# Mutating a nanobody against a YwpF-like protein

The target is a YwpF-like family protein from Bacillaceae.

Target sequence: MKTFKLIEFQMENKEKKVVHIPLTDGLIINKENEKNTWLIELFIEEKYANRFDEFTMDDEIPVQVIITKQENNPAFFTMKLVSQKKIDSFYSILLEGQLSKPPFSFAEQLLESLIEKGLTGPTLLSSFQEKIRNQRKAGHTKQLDQKKH

Starting nanobody, numbered sequentially along the chain: QVQLQESGGGLVQAGGSLRLSCAASGGIDSSYVMAWFRQAPGKAREFAAGIYGSDDSTDYEDSVKGRFTISRDNAKNTMYLQMNSLKPEDTAVYYCAADRYYPGLGIKNPSNYAYWGKGTQVTVSS

In silico complex, binder last:
């Protein structure tokens, strides 16, 4: 079981909009089990907890996170809400799920961002390939920890 | 195309308040992430506060949480940073930053932002 610090957490709501959840603290845990299960525990202020009220335990929630350091590339998960517990003026939100591929729009929106920054031609291509390669590396590294067992 | 202009910096005594403004032009809308970064002399540019999306989700660097409040007026394309209980450690050049959102965008990483203002100096005397 490997535990990592969660730096940023964003999720897609039922309207398909991405919502950023400010963290007081957060952990992501690779259970290292046969199902390749990951846990996310969010410790958040009460005012942000209602953003989870629309989900049932069966809803799949697309999640994107920054793990360990703020400079790292995102990792993507498909998660389900496990529990939502009030602890004083905070909430503990527990999610469980699987590492996923980037959403369909990731490459398109990344490309739009690079074009808007003024990149063209070979520079645009190399920058796009580097961002895609680095995203793959971040997700792939987490999966490799499962194969040693 | 996107242009950002900060204002509202200045000299203030410890315990005082300032309100920074960032006027945006050139096609910014609610799909953009906007943030304030700050750079003290001899240090790297660091995340202070950010605001995301049409629901105005916010996040803060730990040392400013509870003292700074970020907000946005999308009709005026203007972002604000209300800074209360200022400390000498808050002395820095404050930069407005923006970028179009894409999945996985880390809002605390300055390398993810294409558009920057020129900065406004905030000096907090003891």
């Amino acid at each position: 079981m490997k535990t990592f610090k969660l730096i940023e957490f964003q999720m897609e709501n039922k309207e398909k909009k991405v919502v950023h959840i400010p963290l007081t603290d957060g952990l992501i845990i690779n259970k290292e089990n046969e199902k390749n299960t990951w846990l996310i525990e969010l410790f958040i202020e009460e005012k942000y907890a209602n953003r989870f009220d629309e989900f049932t335990m069966d809803d799949e929630i697309p999640v994107q996170v920054i793990i360990t350091k703020q400079e790292n590339n995102p990792a993507f998960f498909t998660m389900k809400l496990v529990s939502q517990k009030k602890i004083d003026s905070f909430y503990s939100i527990l999610l469980e799920g699987q590492l996923s591929k980037p959403p369909f729009s990731f490459a398109e929106q990344l490309l739009e961002s690079l074009i808007e920054k003024g990149l063209t031609g070979p520079t645009l291509l190399s920058s796009f390939q580097e961002k895609i390669r680095n995203q793959r590396k971040a997700g792939h590294t987490k999966q490799l920890d499962q194969k040693k067992h | 195309q996107v242009q950002l202009q900060e204002s509202g910096g200045g000299l203030v005594q410890a315990g005082g308040s300032l309100r920074l403004s960032c006027a945006a032009s050139g096609g910014i809308d609610s799909s953009y992430v906007m943030a304030w970064f700050r750079q003290a002399p001899g240090k790297a540019r660091e995340f202070a506060a950010g605001i995301y999306g049409s629901d105005d989700s916010t996040d803060y660097e730990d040392s400013v949480k509870g003292r700074f409040t970020i907000s946005r007026d999308n009709a005026k394309n203007t972002m604000y940073l209300q800074m209360n209980s200022l400390k000498p450690e808050d002395t820095a050049v404050y930069y407005c930053a923006a970028d179009r959102y894409y999945p996985g965008l880390g809002i605390k990483n300055p390398s993810n932002y294409a558009y920057w203002g020129k900065g406004t100096q905030v000096t907090v005397s003891s």

All structures and binding outcomes here come from computation, not measurement.

## The CDR2 edge

Round 1 changes S to Q at position 57, where the serine hydrogen-bonds to target R51. With this mutation, the predicted association seems to deteriorate sharply. The variant cannot be placed reliably on the target, so we can only guess that glutamine is too long for the site.

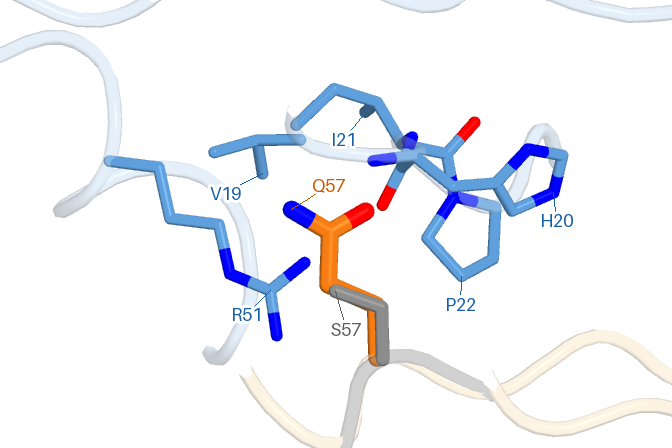
S to Q at position 57, overlaid on the earlier pose near target H20, P22 and R51, with the old side chain gray, the new one orange and target residues blue. Dashes in these pictures mark polar contacts in a single prediction; some don't hold up in repeat predictions, and the text doesn't count them.

Round 2 changes the same serine, the partner of target R51, from S to T at position 57. Predicted affinity stands far above that of the starting design. Threonine keeps the hydrogen bond and also rests against target P22, probably because it adds a methyl group without giving up the hydroxyl. T57 is carried forward.

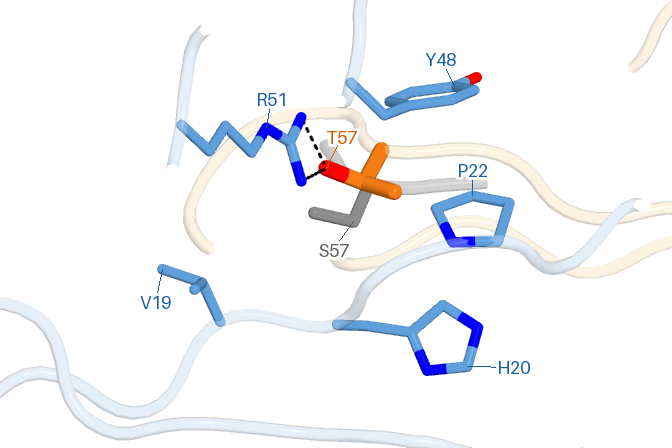
S to T at position 57, near target P22, Y48 and R51.

## CDR3 across the target's helix, strands and loops

Round 3 changes N to Y at position 109, which lies against target Q70 and E71. Our calculations indicate that this strongly disfavors complex formation. No dependable binding arrangement emerges, though a bulky ring may fit poorly beside this polar loop.

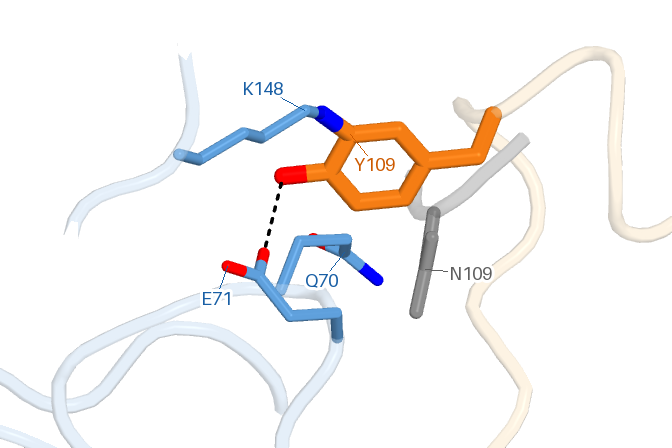
N to Y at position 109, near target Q70 and E71.

Round 4 combines D to S at position 59 with Y to W at position 102. D59 hydrogen-bonds to target H20 and touches P22, while Y102 lies along a target helix at F106, Q109, L110 and S113. The pair is predicted to be a strongly affinity-reducing change. Serine loses the hydrogen bond and only grazes target P22, and tryptophan loses target S113. Either loss could be responsible.

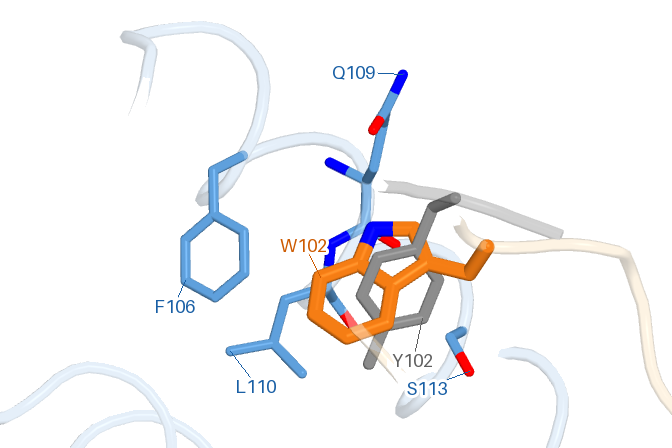
Y to W at position 102, beside target F106, Q109, L110 and S113.

Round 5 changes Y to T at position 102, on that same helix, and I to R at position 107. I107 touches target H20 and hydrogen-bonds through its backbone to target E8. The modelled association seems to weaken greatly. There is no trustworthy structure to inspect, but removing a ring and charging a hydrophobic contact could both be costly.

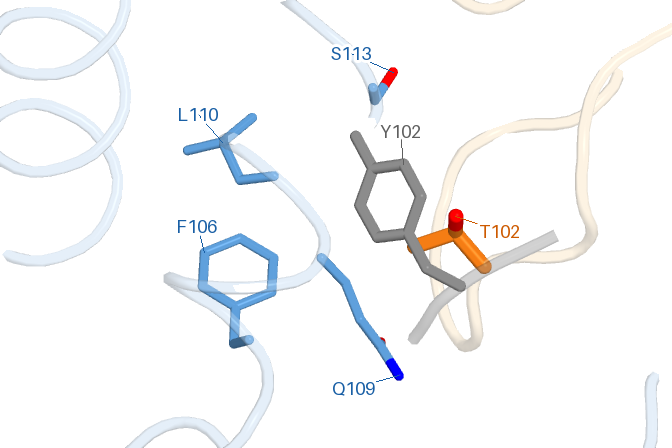
Y to T at position 102, overlaid on the earlier pose beside target F106, Q109, L110 and S113.

Round 6 pairs Y to S at position 102, again the helix contact, with K to L at position 108. K108 touches target E8 and Q70 and makes a backbone hydrogen bond to E8. Computed affinity falls far below that of the best design so far. Leucine preserves the lysine's contacts, whereas serine only skims the target. The missing ring is the likelier cause, although the mutations are not tested separately.

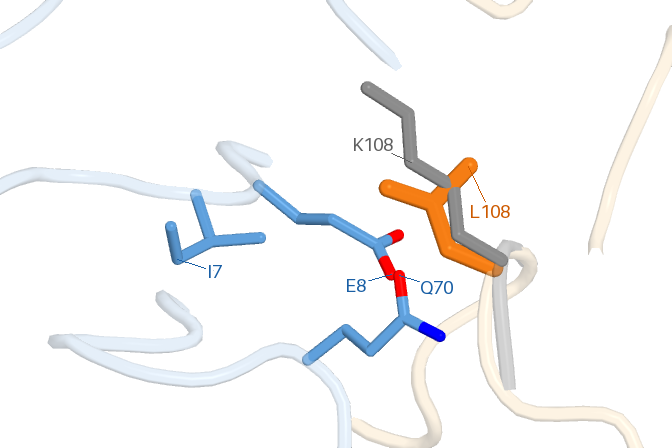
K to L at position 108, near target I7, E8 and Q70.

Round 7 changes Y to F at position 102 and P to F at position 103. Next to the helix-bound tyrosine, the binder's proline touches only target Q109. Our calculations indicate that the pair favors complex formation. F102 stays on the helix, and F103 settles among target Q10, M11, V18, P62, V63, Q64, F76 and P103. The backbone of binder L105 also gains a hydrogen bond to target Q64. Filling this largely hydrophobic pocket plausibly explains the gain, but neither mutation can be credited alone. Both are carried forward.

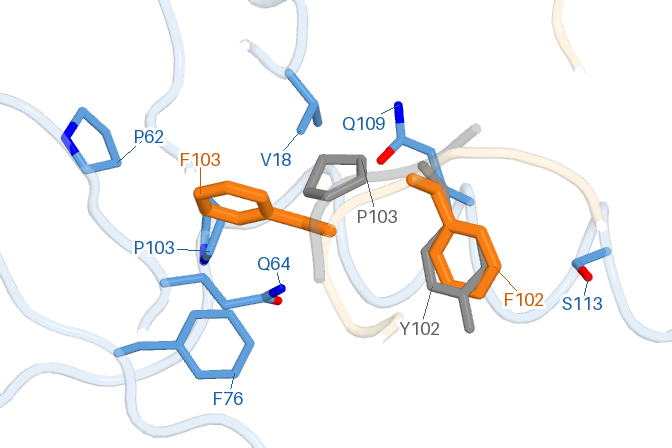
Y to F at position 102 and P to F at position 103, among target V18, P62, Q64, F76, Q109 and S113.

## The flanks of CDR3

Round 8 changes S to E at position 111, which has no persistent contact with the target. The mutation is predicted to be roughly affinity-neutral. Glutamate finds no lasting partner either, which probably explains the indifference. The best design so far is unchanged.

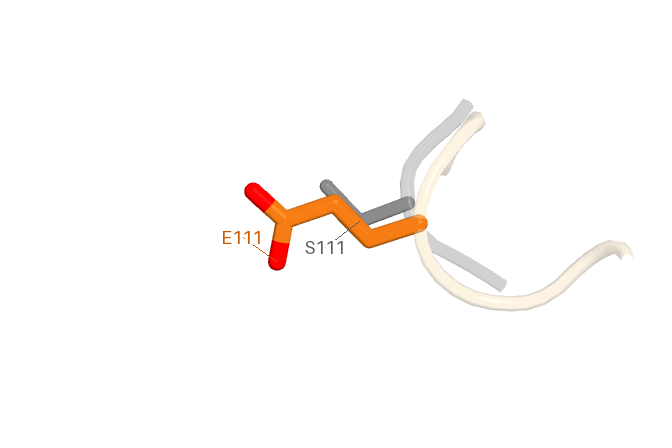
S to E at position 111, with no target residue close enough to draw.

Round 9 changes R to N at position 100, where the arginine lies against target E116 and forms a salt bridge with it. The predicted association seems to suffer badly. Asparagine scarcely reaches E116, binder D55 loses its salt bridge to target R51, and binder F103 loses touch with target P62. This acidic spot appears to need a long, positive side chain.

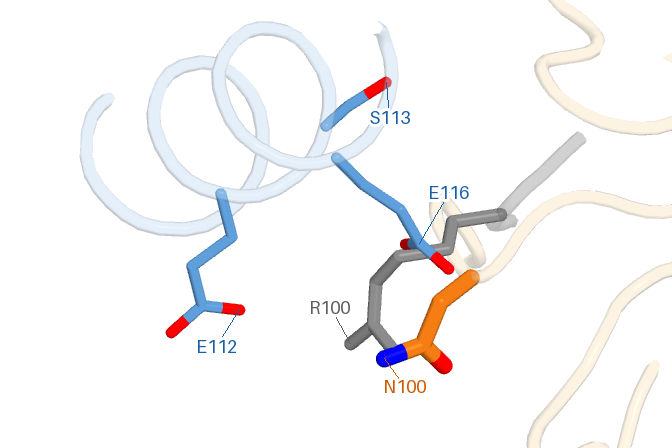
R to N at position 100, near target E112, S113 and E116.

Round 10 combines G to S at position 106 with N to D at position 109. G106 brushes target E8 and I66, and N109 rests on target E71 and hydrogen-bonds to its backbone. Expected affinity stands far below that of the best design so far. No reliable complex is available to show why. Aspartate might repel target E71, or the binder's loop might need glycine's flexibility.

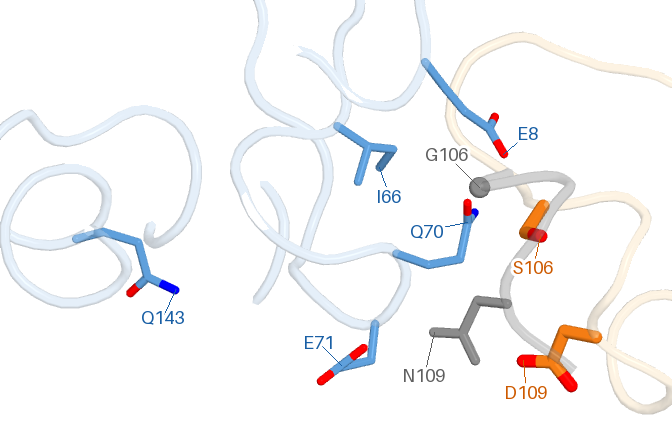
G to S at position 106 and N to D at position 109, near target E8, I66, Q70 and E71.

## Around target H20 and Q10

Round 11 changes Y to R at position 52, which leans on target H20, and G to F at position 106, the glycine beside target E8 and I66. The calculations indicate that this heavily disfavors complex formation. R52 keeps H20 and adds a salt bridge to target E8, and the new phenylalanine reaches target Q70. However, binder F103 loses target M11, P62 and V63, which suggests that the new contacts do not repay a disturbed pocket.

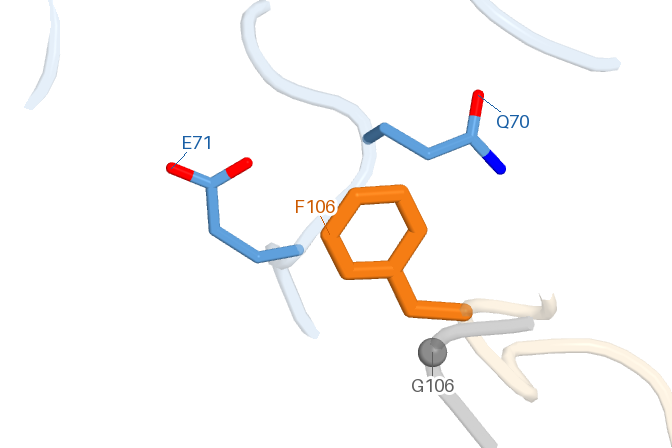
G to F at position 106, near target Q70 and E71, with the old binder overlaid on the new pose.

Round 12 changes D to M at position 59, the partner of target H20 and P22, and F to T at position 103, the pocket residue. Together they are modelled as a severely affinity-reducing change. Methionine loses the bond to H20, while threonine trades the pocket contacts for a backbone bond to target Q10 and contact with target F106. The binder shifts, gaining CDR2 hydrogen bonds but losing those from its G104 and L105 backbones to target Q64. The vacated pocket is a plausible cause, though position 59 may contribute.

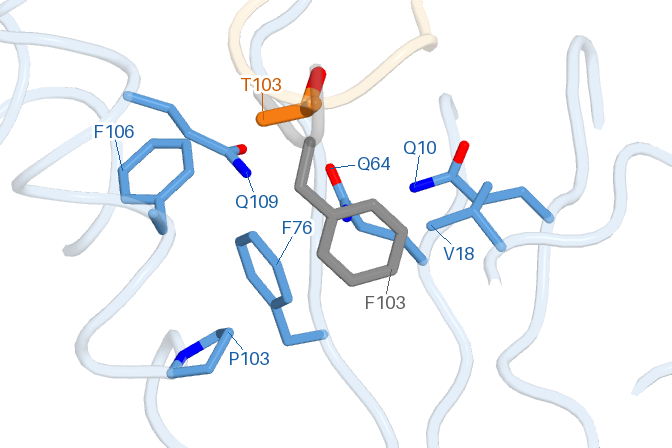
F to T at position 103, among target Q10, V18, Q64, F76 and F106.

Round 13 pairs Y to F at position 52, against target H20, with S to E at position 111, which has no steady partner. The predicted association seems to improve. F52 still leans on H20 and E111 remains unengaged, so the contacts do not explain the gain. Because the glutamate alone is neutral in round 8, removing the tyrosine's hydroxyl is the likelier source. Both mutations are carried forward.

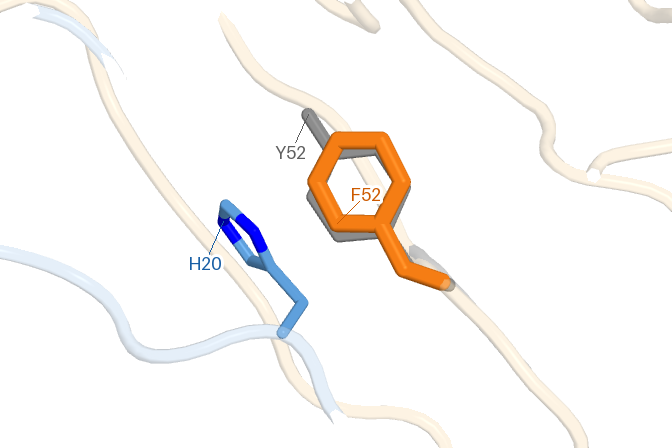
Y to F at position 52, beside target H20.

Round 14 changes Y to D at position 101. The tyrosine hydrogen-bonds to target Q10 and Q64 and lies against Q10 and V18. Predicted affinity stands below that of the best design so far. Aspartate holds no stable contact, and binder F102 and F103 lose target L110 and P62, respectively. It is probably too short to stand in for the ring.

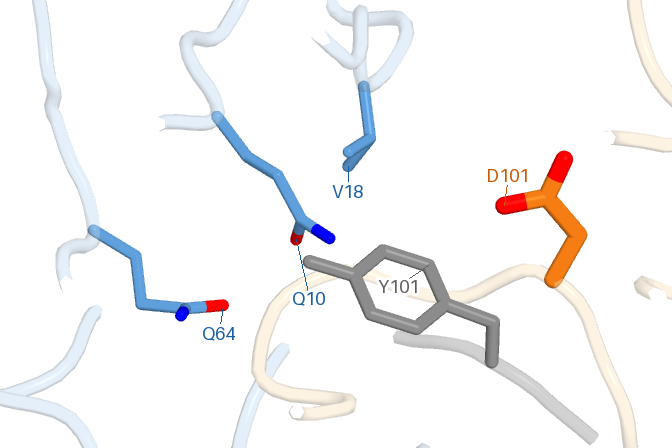
Y to D at position 101, near target Q10, V18 and Q64.

Round 15 changes Y to E at position 101, replacing the same partner of target Q10, V18 and Q64. Our calculations indicate that this is about neutral toward complex formation. Glutamate still reaches V18, and the binder's G104 and L105 backbones gain bonds to target Q10. Other contacts lapse, including the salt bridge from binder D99 to target K117. Glutamate's extra length may permit a compensation that aspartate cannot make. Y101 stays.

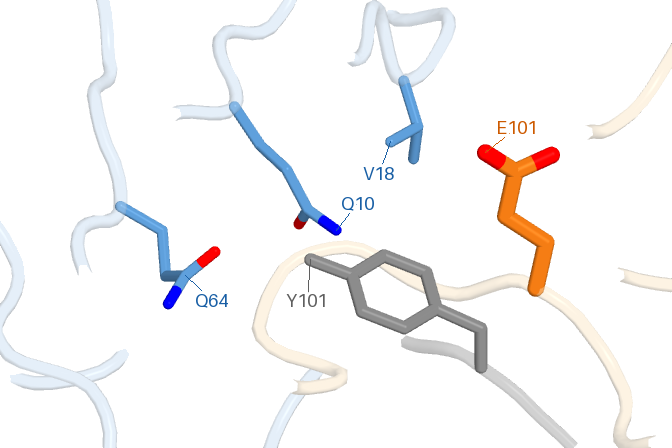
Y to E at position 101, near target Q10, V18 and Q64.

## The whole interface

The best design overall carries F52, T57, F102, F103 and E111, and is predicted to bind far better than the starting nanobody, with a confidently modelled interface.

Final sequence: QVQLQESGGGLVQAGGSLRLSCAASGGIDSSYVMAWFRQAPGKAREFAAGIFGSDDTTDYEDSVKGRFTISRDNAKNTMYLQMNSLKPEDTAVYYCAADRYFFGLGIKNPENYAYWGKGTQVTVSS

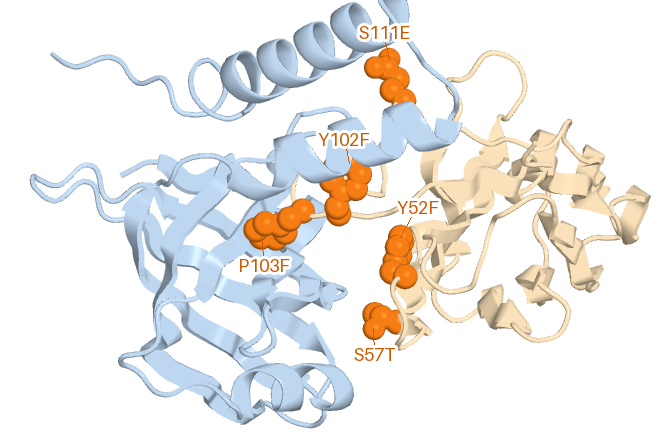
The final complex, with the target pale blue, the binder pale orange and side chains that differ from the start as orange spheres.

The predictions favor an aromatic center in CDR3, with phenylalanine at position 103 filling the pocket around target P62, V63 and F76, and another at 102 lying along the helix. They favor arginine at 100 opposite target E112 and E116, and a side chain at 101 long enough to reach target V18. Backbone hydrogen bonds from binder positions 104, 105, 107 and 108 fasten the loop to target Q64 and E8.

In CDR2, they favor threonine at 57 against target P22 and R51, and probably phenylalanine at 52 and aspartate at 59 beside target H20. Binder position 111 accepts serine or glutamate.

The predictions argue against glutamine at 57, asparagine at 100, aspartate at 101 and tyrosine at 109. On the weaker evidence of paired mutations, they also discourage replacing glycine at 106 or putting small polar side chains at 102 or 103.